An arginine on one of the target's helices is the landmark of this site, offering a charged tip and a long aliphatic stem among mostly hydrophobic neighbours. The target is a chalcone isomerase domain-containing protein from Alteromonadaceae.

Target sequence: MANPVAELKKVGAAKLEIFFFDIYFSTLFSADGNYQENTFPIALKIKYLRDIKSKDLLERTQQEWQKLGYSDEDTQPWLEKLATMWPNINKHDELTLLVQSDGTSEFYLNDEAIGEIQDTKFGRHFLAIWLDKNCSYPKLRKQLIGGE

Starting minibinder, 65 residues: MDREFAEERLAIVRREKAVLIDYLEKNLGFPSVYGGVPEEAKPILKIVLALHDEEKALERFLASQ

Here is the predicted structure of the unmutated complex.
Amino acid sequence: MANPVAELKKVGAAKLEIFFFDIYFSTLFSADGNYQENTFPIALKIKYLRDIKSKDLLERTQQEWQKLGYSDEDTQPWLEKLATMWPNINKHDELTLLVQSDGTSEFYLNDEAIGEIQDTKFGRHFLAIWLDKNCSYPKLRKQLIGGE
Amino acid sequence: MDREFAEERLAIVRREKAVLIDYLEKNLGFPSVYGGVPEEAKPILKIVLALHDEEKALERFLASQ
Repeated sequence: MANPVAELKKVGAAKLEIFFFDIYFSTLFSADGNYQENTFPIALKIKYLRDIKSKDLLERTQQEWQKLGYSDEDTQPWLEKLATMWPNINKHDELTLLVQSDGTSEFYLNDEAIGEIQDTKFGRHFLAIWLDKNCSYPKLRKQLIGGE
Repeated sequence: MDREFAEERLAIVRREKAVLIDYLEKNLGFPSVYGGVPEEAKPILKIVLALHDEEKALERFLASQ
């Protein structure tokens, strides 16, 4: 059993609530506890508060990437890789992305490694769903990056 | 409002809320795993929120009896 954030420091944390619907808790980690764009290692840990089907997680990822203006040509290989590693999520499962110092990405489910993505562009584009200035929830972004 | 009326209303409100939440999830993709409220979901969500508020008010009333 691994702890992918053991050597990292918390940057910020946020709960995604949509009205009375609790979706997840998220926590951002970095090497020194500060957020800087395109600075690795960086990790995002998400503790889900509801069951999520892997198909829905994949479809929503694609939709968020499309909203950020990323082409399907660029993102489709990433979605295919994610489809091989992401299981259905049970309530209280934790899904963690670790973007390593060399830019490669690893996913963990409940601290068990479930897959790796070698493409060093993936980590930045996946984290953009939460951290891009045009992301879907700017208040969540602010809390994740430490209130900055 | 008497207790028996509140209990009957609460059962109805819970059922109606559950049906509409199921519709939102199965047909409109709400709630989203990353956030956002689709425009198509907003009218139904308004009804769900009103039912939720009534549900909580009825629960508070019954707890005070």

Every statement about binding rests on a computed assessment of a predicted structure, with nothing measured.

The arginine is the target's Arg60, and the binder meets it with Ser32, Val33 and Tyr34, in the loop between its first and second helices. Those helices cover a run of target phenylalanines, Phe19, Phe20 and Phe21. Each trial alters the working design, meaning the best one so far.

## Trial 1: Gly29 and Leu49

With G29I and L49A, the design is predicted to bind far worse. The binder's loop residue Gly29 has no steady target contact, while Leu49, on its second helix, rests against target Phe19 and Phe20. The variant cannot be placed confidently. Lost hydrophobic cover or a strained loop could each be responsible.

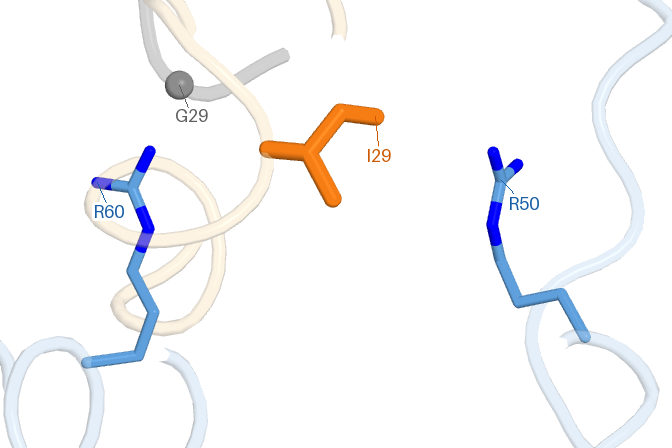
G29I is laid onto the earlier pose near target Arg50 and Arg60, with the old side chain gray, the new one orange and target residues blue. Each close-up shows one of several predicted models, with close polar atoms joined by dashes; only those that persist from model to model count as bonds in the text.

## Trial 2: Lys42

K42M is predicted to bind about as well as the working design and is not kept. Neither lysine nor methionine at this second-helix position makes steady contact with the target, which probably explains the indifference.

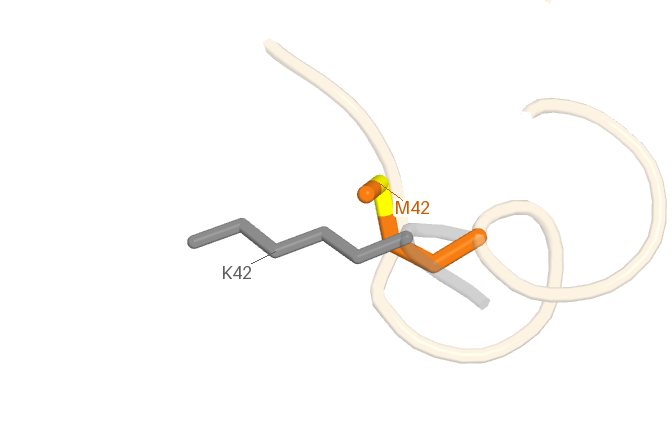
K42M is shown with no target residue close enough to draw.

## Trial 3: Glu25, Leu28 and Ser32

E25Q, L28A and S32G together are predicted to bind worse. Glu25, on the binder's first helix, forms a salt bridge with target Arg50. In the binder's loop, Ser32 lies against target Arg60 and Leu28 has no steady partner. No reliable pose emerges, so the lost charge and a looser loop remain only possible causes.

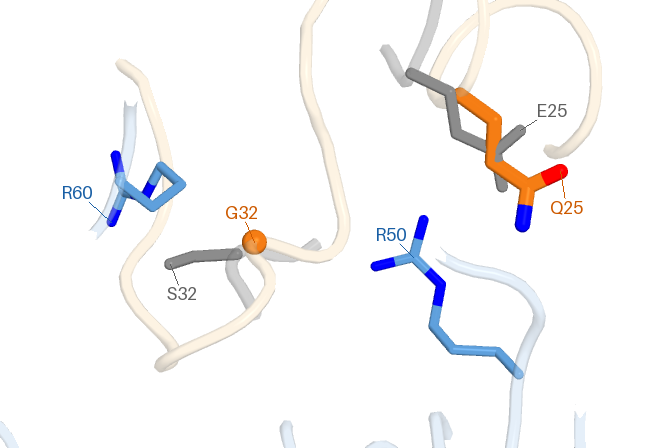
S32G and E25Q appear with target Arg50 and Arg60.

## Trial 4: Leu28, Val33 and Lys42

The variant with L28N, V33A and K42M is predicted to bind better and becomes the working design. Binder Val33 contacts target Ile52, Leu57 and Arg60. Alanine keeps the first two and adds a backbone hydrogen bond to target Asp56, perhaps because a smaller side chain lets the loop settle closer. Binder positions 28 and 42 have no steady contact before or after, but no change is isolated here.

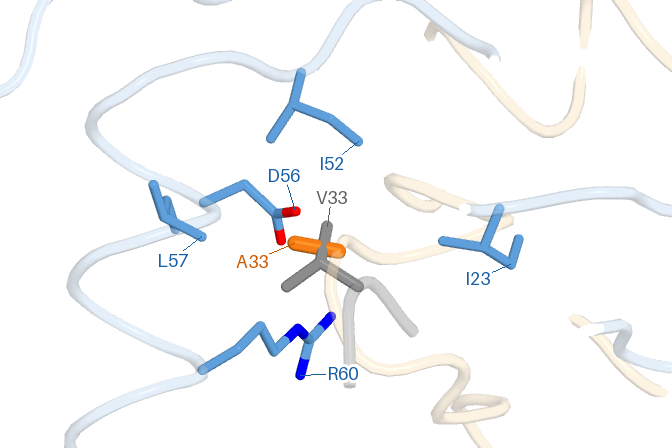
V33A is shown among target Ile23, Ile52, Asp56, Leu57 and Arg60.

## Trial 5: Ala33, Tyr34 and Leu49

Far worse binding is predicted for A33V, Y34F and L49V. Binder Tyr34 nestles among target Leu57, Arg60, Thr61, Glu64, Ile129 and Trp130, with a hydrogen bond to Thr61 and a backbone one to target Tyr137. Phenylalanine lacks the hydroxyl for the Thr61 bond. However, binder position 33 also grows and position 49 shrinks, and without a dependable pose the blame cannot be divided.

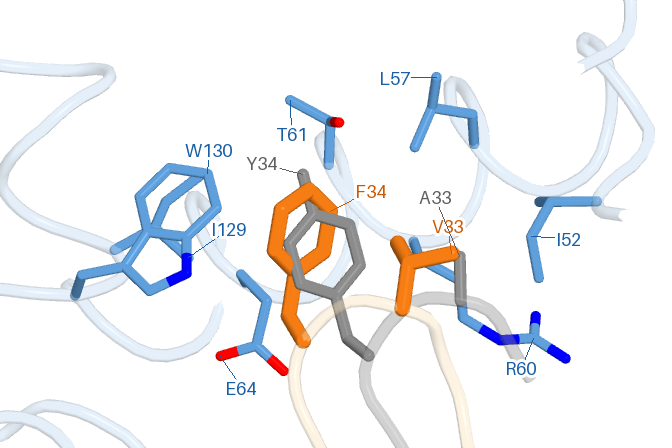
Y34F and A33V appear with target residues including Leu57, Arg60, Thr61 and Trp130.

## Trial 6: Glu25

E25L alone is predicted to bind far worse. The salt bridge to target Arg50 gives way to a glancing leucine contact. The binder's loop contacts shift too: Pro31 leaves target Ile23 and Arg50 for Ile18, Phe30 meets target Arg50, and Ser32 hydrogen-bonds to target Arg60. In this design, the charge pair may help hold the loop in register.

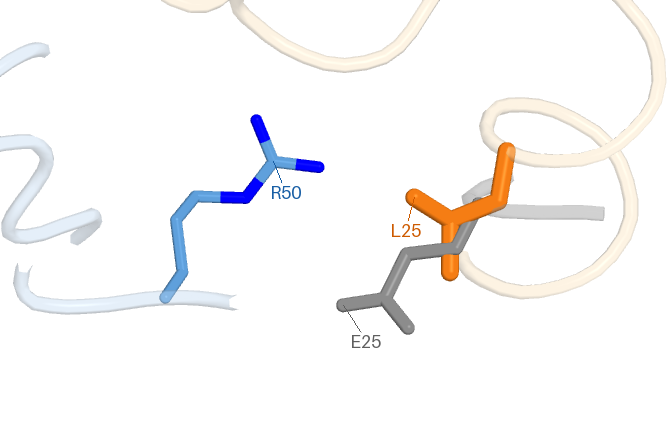
E25L is shown beside target Arg50.

## Trial 7: Val37

With V37L, the design is predicted to bind worse. Valine at this loop position only grazes target Ile18 and Phe19, and leucine grazes target Arg60 instead. Such faint contacts do not explain the loss.

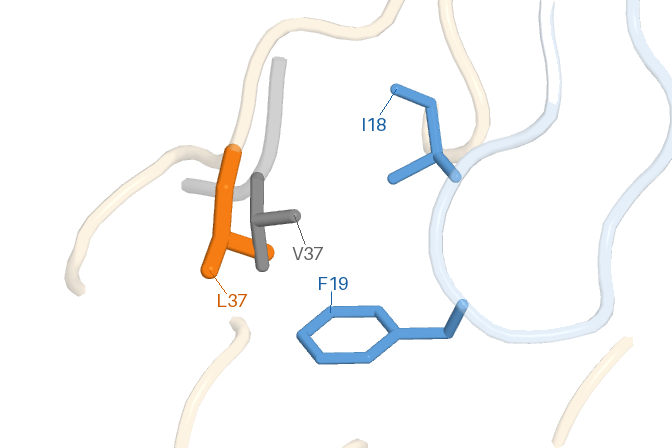
V37L appears near target Ile18 and Phe19.

## Trial 8: Ser32 and Ala33

S32M paired with A33G is predicted to bind far worse. In the working design, binder Ser32 leans on target Arg60, and binder Ala33 fits against target Ile52 and Leu57. The variant's placement is uncertain. Glycine removes the methyl group and frees the backbone, while methionine adds a long, flexible chain, so either might unsettle the loop.

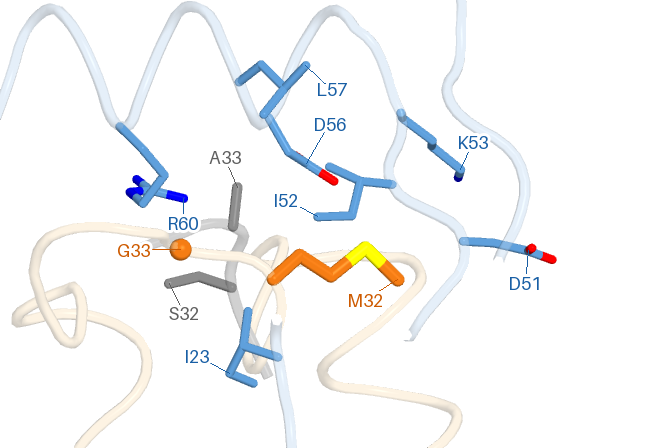
A33G and S32M are shown with target residues including Ile52, Asp56, Leu57 and Arg60.

## Trial 9: Gly29 and Leu49

G29S and L49F give a design predicted to bind far worse. Before the change, binder Gly29 just brushes target Arg60, and binder Leu49 covers target Phe19 and Phe20. An aromatic ring might seem a natural partner for these, but it could crowd them. Serine could equally disfavour a turn that glycine allows, and there is no trustworthy pose to decide.

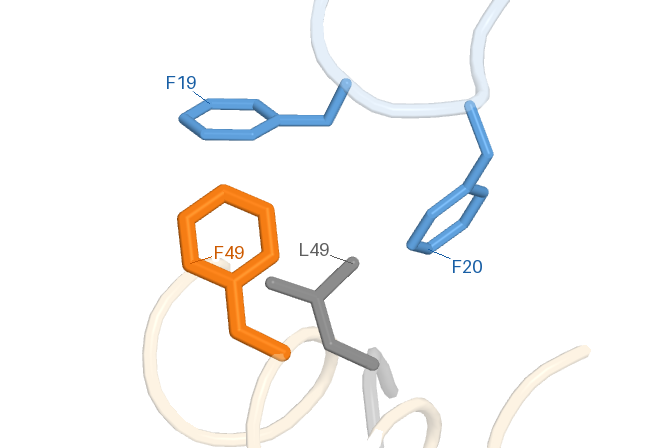
L49F appears with target Phe19 and Phe20.

## Trial 10: Lys17, Ile21 and Leu49

The combination of K17M, I21F and L49F is predicted to bind far worse. On the binder's first helix, Lys17 skims target Phe20 and Ile21 sits against target Phe20 and Phe21, while the second helix brings Leu49 to the same patch. The complex cannot be modelled confidently. Excess bulk is a plausible cause, though L49F has not been tested alone.

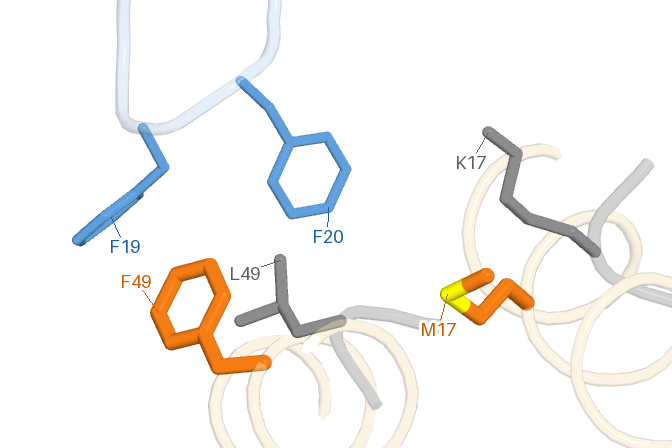
L49F and K17M are shown with target Phe19 and Phe20.

## Trial 11: Phe30 and Gly36

With F30L and G36H, the design is predicted to bind better, and both loop changes are carried forward. Binder Leu30 keeps the contact with target Phe21. Binder Gly36 hardly reaches target Tyr137, whereas histidine lies against target Arg60, a possible source of the gain, though the changes are not separated.

Binder Pro31 also picks up target Ile18 and exchanges its packing on target Arg50 for a backbone hydrogen bond. The salt bridge from binder Glu25 disappears, so that pairing seems dispensable in this arrangement.

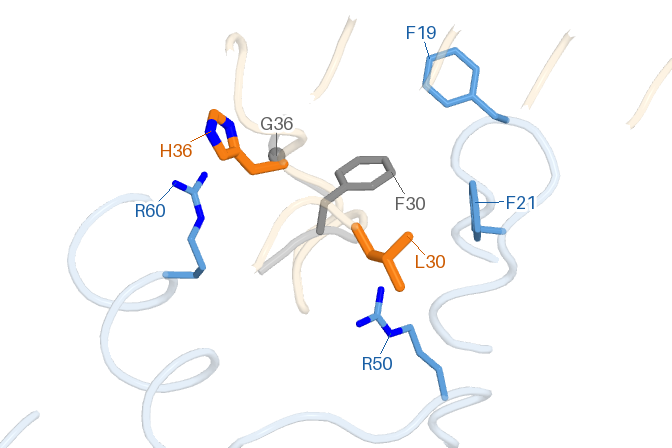
F30L and G36H appear with target Phe19, Phe21, Arg50 and Arg60.

## Trial 12: Leu30 and Ala33

L30F and A33V, both returns to starting residues, are predicted to bind far worse. Binder Phe30 reaches target Ile18 as well as Phe21. Binder Val33 touches target Ile52, Leu57 and Arg60 but lacks alanine's backbone bond to target Asp56. Meanwhile binder Pro31 and Ser32 lose target Ile18 and Arg60, respectively. The larger side chains seem to gain contact at their neighbours' expense.

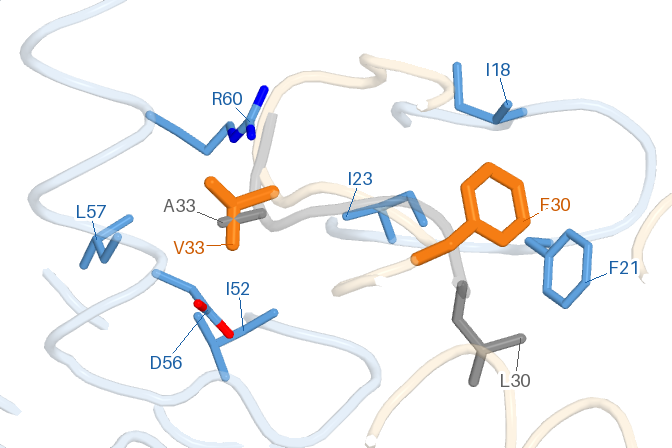
A33V and L30F are shown with target residues including Ile18, Phe21, Ile52 and Asp56.

## Trial 13: Leu49

L49V leaves predicted binding essentially unchanged, and the working design keeps leucine. Valine still covers target Phe19 and Phe20, and binder Met42 now meets Phe19 too. Binder Ala33 trades target Ile52 for packing on Asp56 and Arg60, while binder Ser32 loses Arg60. This tolerance suggests that the loss in trial 5 owes more to A33V or Y34F.

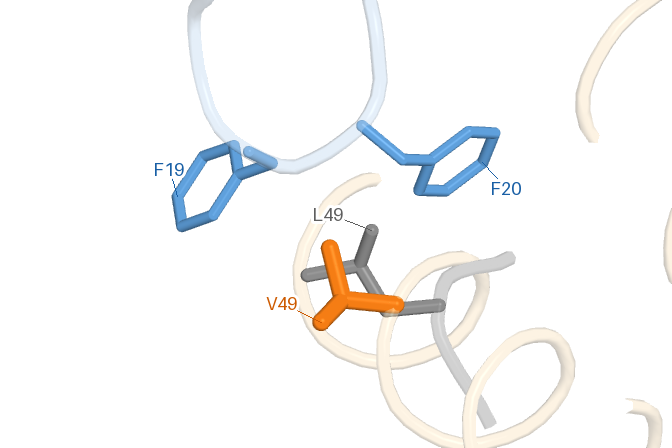
L49V appears against target Phe19 and Phe20.

## Trial 14: Leu30, Pro31 and Ala33

A design carrying L30S, P31Y and A33I is predicted to bind far worse. Between them, binder Leu30 and Pro31 cover target Ile18 and Phe21, and binder Ala33 sits by target Ile52 and Asp56. The variant finds no convincing pose. It sheds a hydrophobic side chain, loses proline's rigidity and enlarges position 33, any of which could hurt.

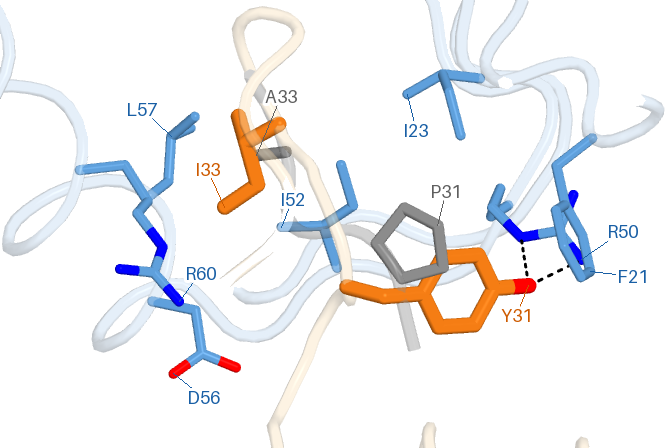
A33I and P31Y are shown with target residues including Phe21, Arg50, Ile52 and Asp56.

## Trial 15: Pro31 and Ser32

Worse binding is predicted for P31V with S32W. Binder position 32 leaves target Arg60, and its tryptophan takes over proline's territory, contacting target Ile18, Phe21, Ile23 and Arg50. Binder Val31 meets target Asp56 instead.

The binder regains its Glu25 salt bridge, its Asn28 hydrogen-bonds to target Lys53, and its Ala33 moves from target Ile52 to Arg60, but its Leu30 loses target Phe21. The loop appears to slip into a less favourable register.

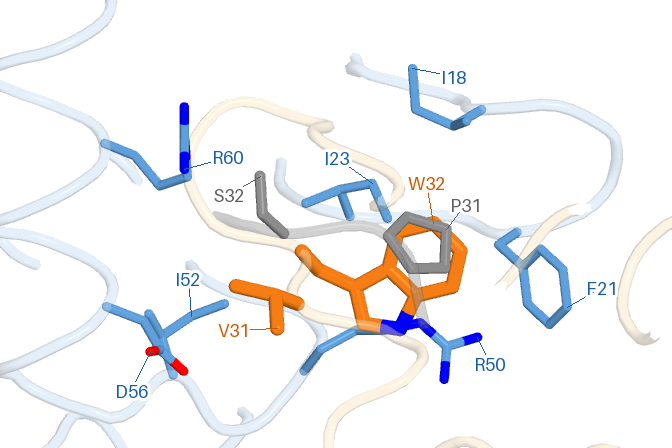
S32W and P31V appear with target residues including Ile18, Phe21, Arg50, Asp56 and Arg60.

## Trial 16: Ser32

S32H is predicted to bind better and joins the working design. Where serine touches only target Arg60, histidine lies against both Asp56 and Arg60. A compact polar ring plausibly suits this charged helix face. Binder Asn28 gains a hydrogen bond to target Asp56, and binder Ala33 gives up target Ile52 to rest on Asp56 and Arg60.

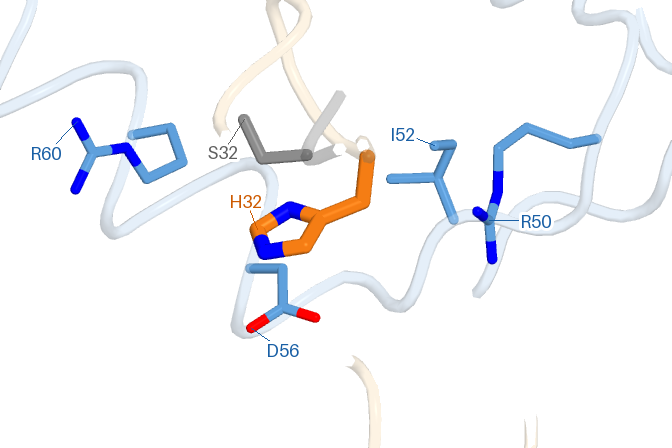
S32H is shown with target Arg50, Ile52, Asp56 and Arg60.

## What the target wants

The best design carries L28N, F30L, S32H, V33A, G36H and K42M, and is predicted to bind far better than the start.

Final sequence: MDREFAEERLAIVRREKAVLIDYLEKNNGLPHAYGHVPEEAMPILKIVLALHDEEKALERFLASQ

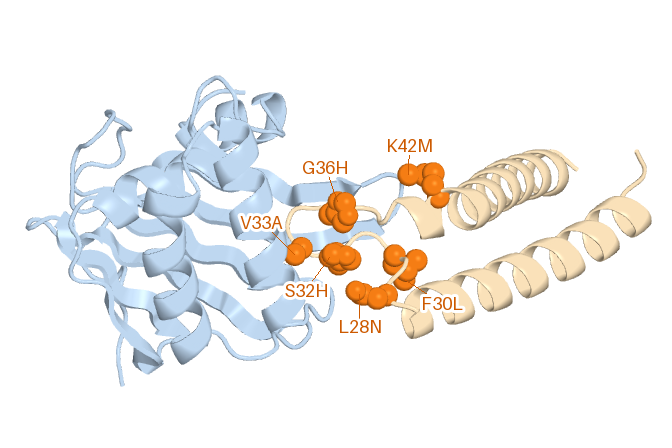
The final complex shows the target in pale blue and the binder in pale orange, with side chains that differ from the start as orange spheres.

The predictions favour a binder loop fitted closely to the target helix bearing Asp56 and Arg60. Binder Tyr34 is the apparent anchor, with its ring against target Ile129 and Trp130 and a hydrogen bond to target Thr61. Around it, they favour histidine at 32, the one gain traced to a single change, along with alanine at 33, histidine at 36 and asparagine at 28.

Against target Ile18 and the phenylalanine run, the favoured binder residues are mostly moderate in size and aliphatic: Ile21, Leu30, Pro31, Leu45, Val48 and leucine or valine at 49, with His52 also resting on target Phe20.

The predictions argue against leucine at binder position 37, and against replacing Glu25 with leucine, although its salt bridge is absent from the final model. With less certainty, because these changes come in groups, they discourage replacing binder Gly29, Pro31 or Tyr34, using glycine or a branched residue at 33, and adding phenylalanine at 21 or 49.